The binder covered a surface of Peptidase M15 from Prevotella ruminicola where a helix lies beside a set of strands, with exposed hydrophobic side chains in the middle and charged ones around the rim. Every structure and binding outcome described here was computed, and none was measured.

Target sequence: MWLEVLRKRYNERYGHAEPVVINSGYRSPQLNRKVGGEPTSNHLTGCAADIRVYGKEQLLRYATILLDYADETHQDFDELLMEKNRHNKPWLHFAVRPQGNRRKTDFMVV

Starting nanobody sequence: QVQLVESGGGLVQAGGSLRLSCAASGSVDNIVVEGWYRQAPGKQRELVAAIFKDGRTEYADSVKGRFTLSRDNAKNTVYLQMNSLKPEDTAVYYCNVIGDRTYWGQGTQVTVSS

Co-folded model of the target and the binder:
């Protein structure tokens, strides 16, 4: 639902026919520990996606589309985290739970 | 309720300068990104400039070297200094703050005549 809205609105607004690419979804407990994930990670329950972006401009375009959609539809997400690695490569972590969504938004190095 | 109030738009000749201001009417919790977008007639809204909570900035290629984003923390205000303006810069400019939620300003018109 949310990712299809993102794909559609991005392509309409910016004139591209590009897929939304997910670099990481569900993580097993073993993989989550290997990549340094938190024990309570939304990836462990399949509630999160790490969405590939090319640069901080696309990061912001994706974030604003999802945030606007949440506000327009009065829906909550759990996490919208603009993340980057130590080499300044960004991605968008987006999570929605069945219940208990917190609307946690941040920008961080992971 | 937090409102973003934009000012500083107007009509200017090509080669001129304008300074846009965006002031928040209250405290935004956990500010993550502050910036400016613009939308020209018949076009989609595009990023102009943004500053992230770590202090790093991002500029659209079309404005690099001409536009400068800055923040006055004491006034809780974000500025966009626009130099060497071109007719292509004509658009409605919107302030955006991402924090506890997303906030958009009402927009301010910038018109650059040739």
């Amino acid at each position: 639902m949310w990712l299809e809205v993102l794909r559609k609105r991005y392509n309409e607004r910016y004139g591209h026919a590009e897929p939304v690419v997910i670099n990481s979804g569900y993580r097993s407990p073993q993989l989550n520990r290997k990549v340094g994930g938190e024990p309570t990670s939304n990836h462990l329950t399949g509630c999160a996606a790490d969405i590939r972006v090319y640069g901080k401009e696309q990061l912001l375009r994706y974030a604003t589309i999802l945030l606007d959609y949440a506000d327009e539809t009065h829906q909550d997400f759990d996490e919208l985290l603009m993340e980057k690695n130590r080499h300044n490569k960004p991605w968008l972590h987006f999570a929605v739970r069945p219940q208990g969504n917190r609307r946690k938004t941040d920008f961080m190095v992971v | 309720q937090v409102q973003l109030v934009e000012s500083g738009g107007g009509l200017v000749q090509a080669g001129g300068s304008l300074r846009l201001s965006c002031a928040a009417s209250g405290s935004v919790d956990n500010i993550v990104v502050e910036g400016w977008y613009r939308q020209a007639p018949g076009k989609q809204r595009e990023l102009v400039a943004a500053i992230f909570k770590d202090g790093r900035t991002e500029y659209a290629d079309s404005v690099k070297g001409r536009f400068t984003l800055s923040r006055d923390n004491a006034k809780n205000t974000v500025y966009l200094q626009m130099n060497s303006l071109k007719p292509e810069d004509t658009a409605v400019y919107y302030c955006n703050v991402i924090g506890d939620r997303t906030y958009w300003g009402q927009g301010t018109q910038v018109t650059v005549s040739s």

Numbering is sequential along each chain and follows no antibody scheme. In the starting model, the binder's three CDR loops gathered around target L60, L67, M82 and F107, while its framework reached target R13, Y14, E57, T64 and D68. All mutations were in the binder, and each was made on the best design so far and compared with it.

The first trial, I98P in CDR3, gave a large loss in predicted affinity. I98 had rested against target L67, but the proline variant could not be placed on the target with confidence. Proline restricts the backbone and has no amide hydrogen to donate, so it may have distorted the start of the loop.

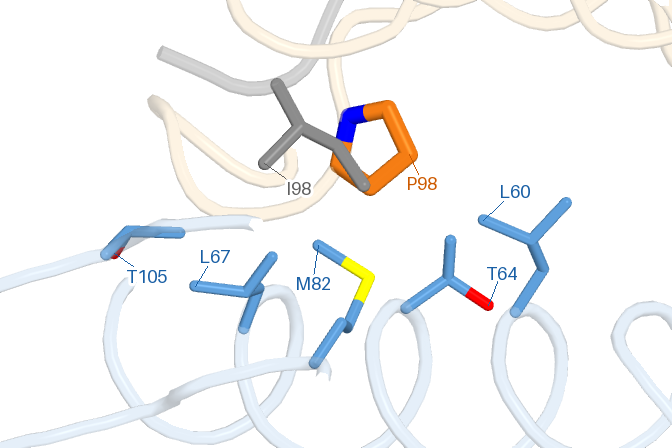
I98P laid onto the earlier design's pose, with the old side chain in gray, the new one in orange and target L60, T64, L67, M82 and T105 in blue. The close-ups each come from a single predicted structure, whose polar contacts are dashed; the discussion ignores those that don't recur across predictions.

N96D, at the base of CDR3, made a far worse binder in the prediction. N96 had only grazed target T64, and the variant had no reliable pose. So light a contact does not explain so large a loss. Aspartate is nearly the same shape as asparagine, which suggests that its charge or its inability to donate a side-chain hydrogen bond was responsible.

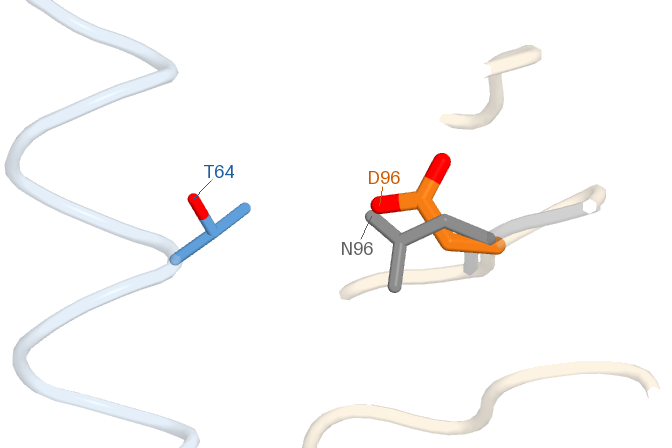
N96D laid onto the earlier design's pose, with target T64.

Introducing V33I into CDR1 decreased the modelled affinity. Isoleucine touched target L60 and M82 just as valine had, but the neighboring binder residue V32 lost its contact with M82. The space was probably already filled, so that even one more carbon disturbed the fit.

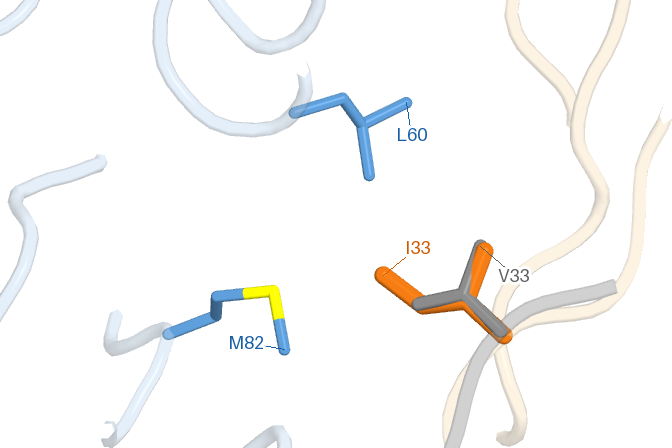
V33I with target L60 and M82.

In CDR2, F52A lowered predicted binding sharply. The F52 ring had lain against target K56, L60 and F107, and with alanine there was no dependable model of the complex. A methyl group presumably left most of that hydrophobic surface uncovered.

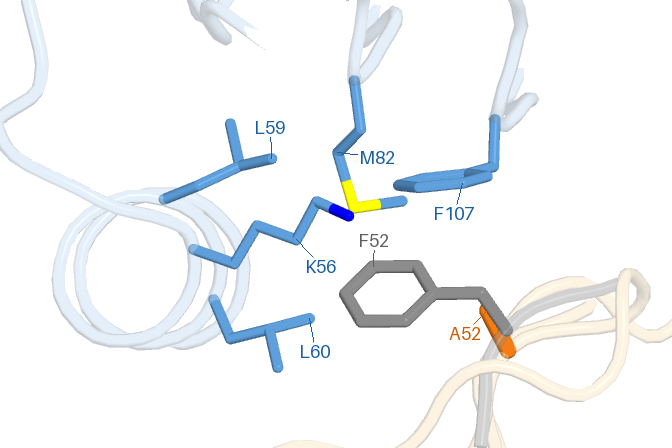
F52A with target K56, L59, L60, M82 and F107.

With F52R, the binder was predicted to underperform the best design so far by a wide margin. Again no pose could be trusted. Arginine has the bulk that alanine lacks, but it would put a positive charge among target L60 and F107 and beside target K56, a likely mismatch on both counts.

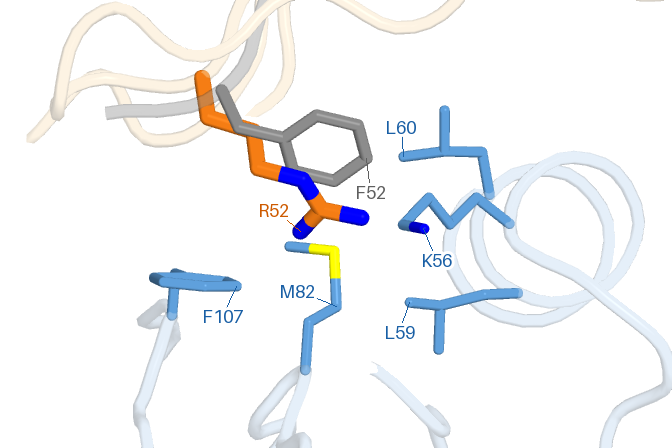
F52R with target K56, L59, L60, M82 and F107.

The binder with V33Y was a much weaker predicted hit. Valine had fitted against target L60 and M82, whereas the tyrosine variant found no convincing placement. Taken with the milder loss from isoleucine, this suggested a tight site where the penalty grows with side-chain size.

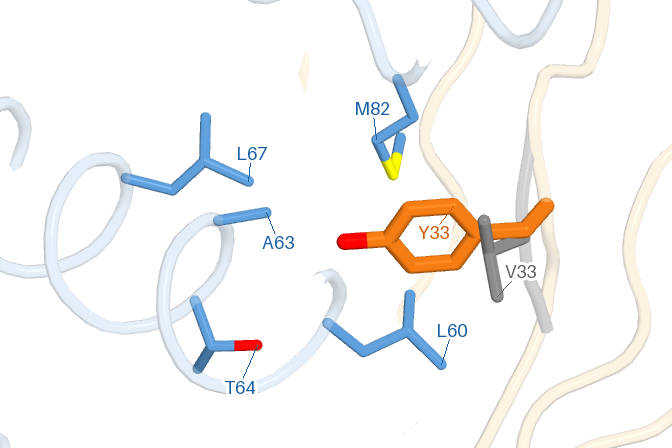
V33Y with target L60, A63, T64, L67 and M82.

The CDR2 variant R56E showed a gain in computed affinity. The binder's arginine had sat close to target K84, positive against positive. Glutamate formed salt bridges with target K84 and K56, lay along that K56 side chain and hydrogen-bonded to target N88. In CDR3, binder G99 also gained a backbone hydrogen bond to target T105. Turning repulsion into attraction at this lysine-bearing edge was the likely cause, and R56E was carried forward.

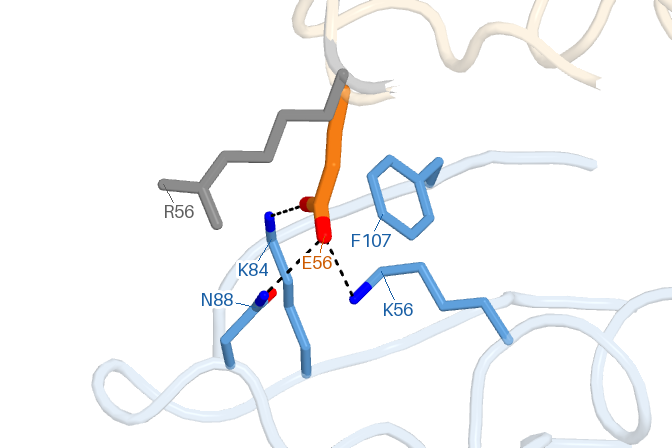
R56E with target K56, K84, N88 and F107.

F52M gave a worse predicted binder. Methionine kept the contacts with target K56 and F107 but no longer reached L60. The hydrogen bonds that binder N30 and G99 made to target T105 in the R56E design also disappeared. A flexible hydrophobic chain appeared to be a partial substitute for the broad, rigid ring.

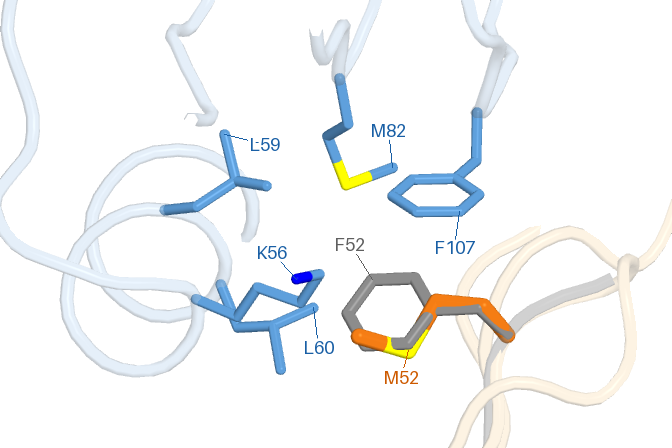
F52M with target K56, L59, L60, M82 and F107.

Introducing E58F into CDR2 left the predicted affinity about unchanged. Glutamate had leaned on target K56 without a salt bridge, and phenylalanine touched both K56 and E57 of the target. The position seemed not to depend on its charge, and the mutation was not kept.

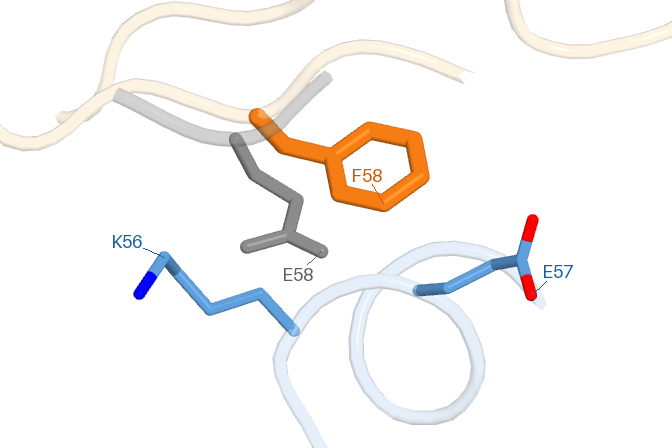
E58F with target K56 and E57.

Back in CDR3, I98F kept modelled binding roughly steady. In the R56E design, isoleucine touched target L67 and M82, and the ring extended this to A63, T64, L80 and T105. Binder N30 and T102 gained hydrogen bonds to target T105 and D68, respectively, while binder W104 lost its contact with T64. There was evidently room for a larger hydrophobic group, but the wider contact brought no clear benefit and isoleucine stayed.

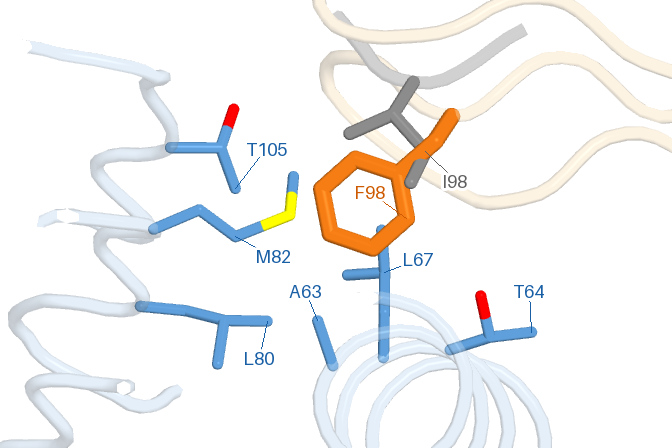
I98F with target A63, T64, L67, L80, M82 and T105.

V33I was assessed again, now alongside R56E, and was predicted to underperform the best design so far. The contacts with target L60 and M82 remained, and binder Y37 gained a hydrogen bond to target T64. However, binder G99 lost its bond to target T105 and binder T102 came away from target L67. The extra bulk may have shifted how CDR3 sat on the surface.

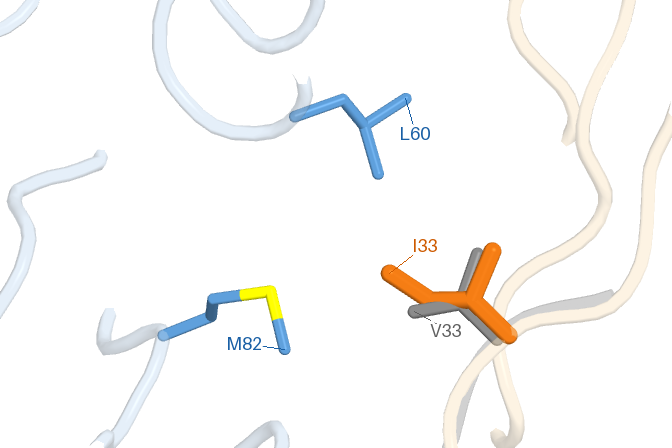
V33I with target L60 and M82.

The binder with D100E, in CDR3, was a comparable hit in the prediction. Aspartate had only brushed target R103 and T105, and the glutamate variant made a backbone hydrogen bond to R103. The longer acid formed no salt bridge with that arginine, and the mutation was not adopted.

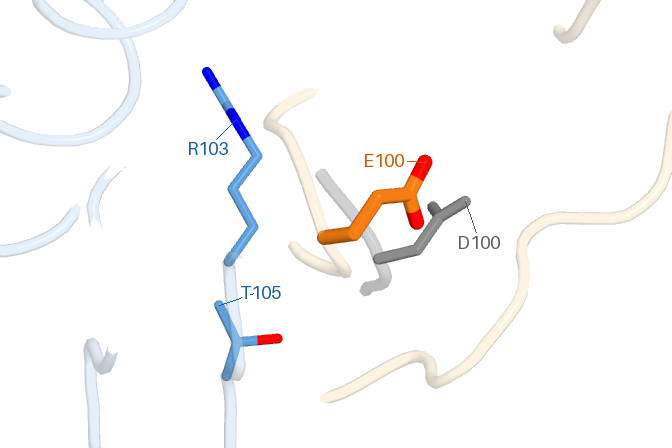
D100E with target R103 and T105.

The CDR1 variant N30S showed no real change in computed affinity. Asparagine had hydrogen-bonded to the backbone of target T105, while the shorter serine made no lasting contact. Binder K53, T102 and W104 also lost their packing against target F107, L67 and T64, respectively. The contacts do not explain why these losses cost so little. N30 was retained.

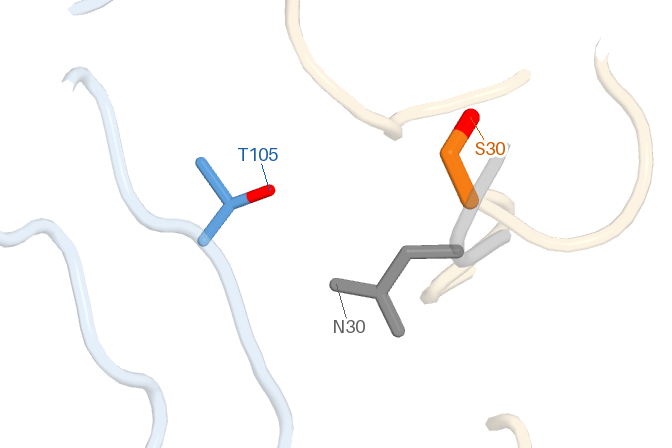
N30S with target T105.

G99A, in CDR3, made a better predicted binder. Alanine kept the backbone hydrogen bond to target T105 and added no contact of its own, but binder T102 gained hydrogen bonds to target D68 and D71. Alanine allows fewer backbone conformations than glycine, so it may have steadied the loop in its bound shape. G99A was carried forward with R56E.

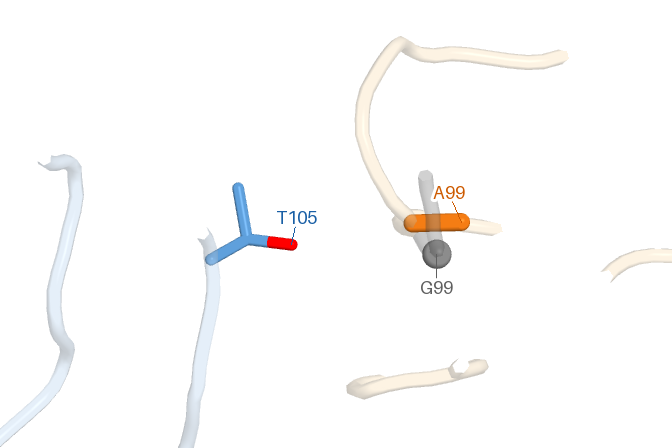
G99A with target T105.

Introducing T102L into CDR3 left the modelled affinity much as it was. Threonine had touched target L67 and hydrogen-bonded to D68 and D71, whereas leucine made only nonpolar contact with T64 and L67. Binder R101 gained a salt bridge to target D71, binder R45 lost its backbone bond to target Y14, and binder W104 lost its hold on T64 and D68. Gains and losses may have balanced, and the T102 hydrogen bonds were apparently replaceable. The mutation was not kept.

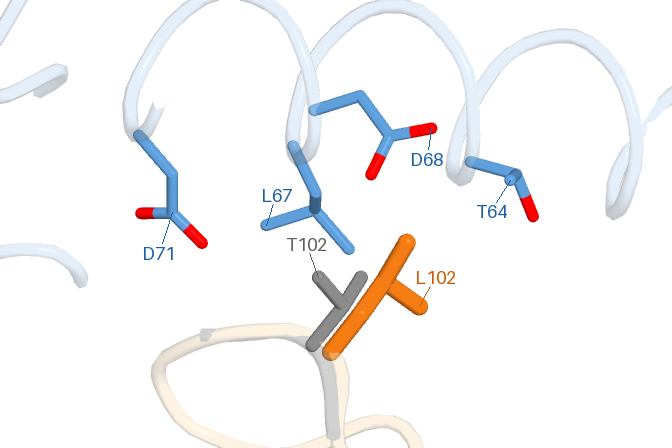
T102L with target T64, L67, D68 and D71.

D100S kept predicted binding about level. Serine made the same backbone hydrogen bond to target R103 that aspartate made in the G99A design, and binder R45 gained a salt bridge to target D68. As with D100E, the side chain seemed to matter little, which fits a contact made through the backbone. D100 stayed.

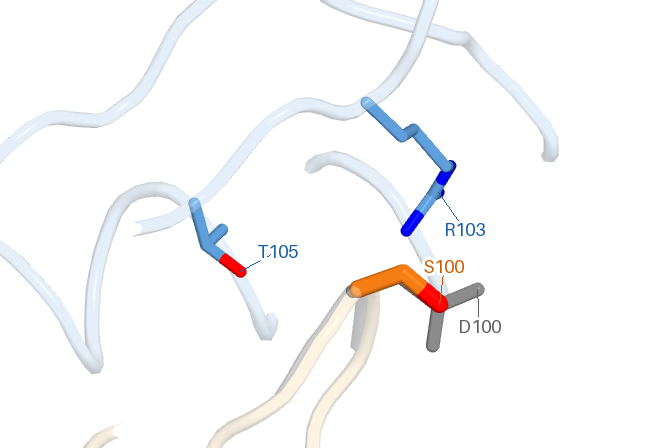
D100S with target R103 and T105.

The best design overall carried R56E and G99A. It was predicted to bind far better than the starting nanobody, with moderate confidence in the modelled interface.

Final sequence: QVQLVESGGGLVQAGGSLRLSCAASGSVDNIVVEGWYRQAPGKQRELVAAIFKDGETEYADSVKGRFTLSRDNAKNTVYLQMNSLKPEDTAVYYCNVIADRTYWGQGTQVTVSS

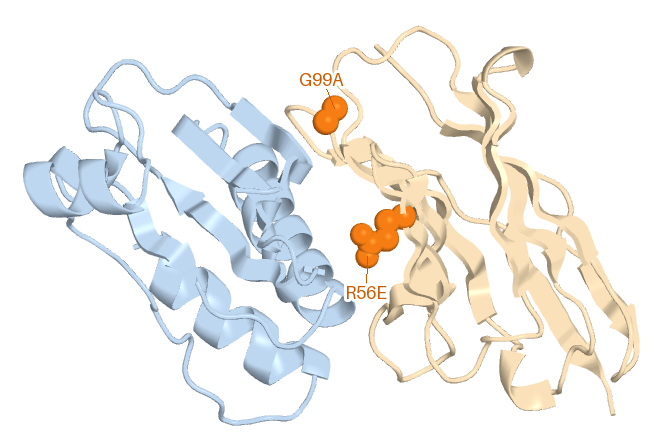
The final complex, with the target in pale blue, the binder in pale orange and the side chains changed by R56E and G99A as orange spheres.

Against this target, the predictions favored a closely fitted hydrophobic center: phenylalanine at binder position 52 against target K56, L60 and F107, a compact valine at 33 against target L60 and M82, and isoleucine or phenylalanine at 98 against target L67. At the rim they favored glutamate at binder position 56, facing target K56 and K84. In CDR3 they preferred alanine to glycine at 99, where the backbone bonds to target T105. Binder positions 30, 58, 100 and 102 tolerated the substitutions tried, and extra contacts alone did not reliably improve predicted binding. The choices to avoid were a larger side chain at 33, a small, charged or flexible replacement for the ring at 52, arginine at 56, aspartate at 96 and proline at 98.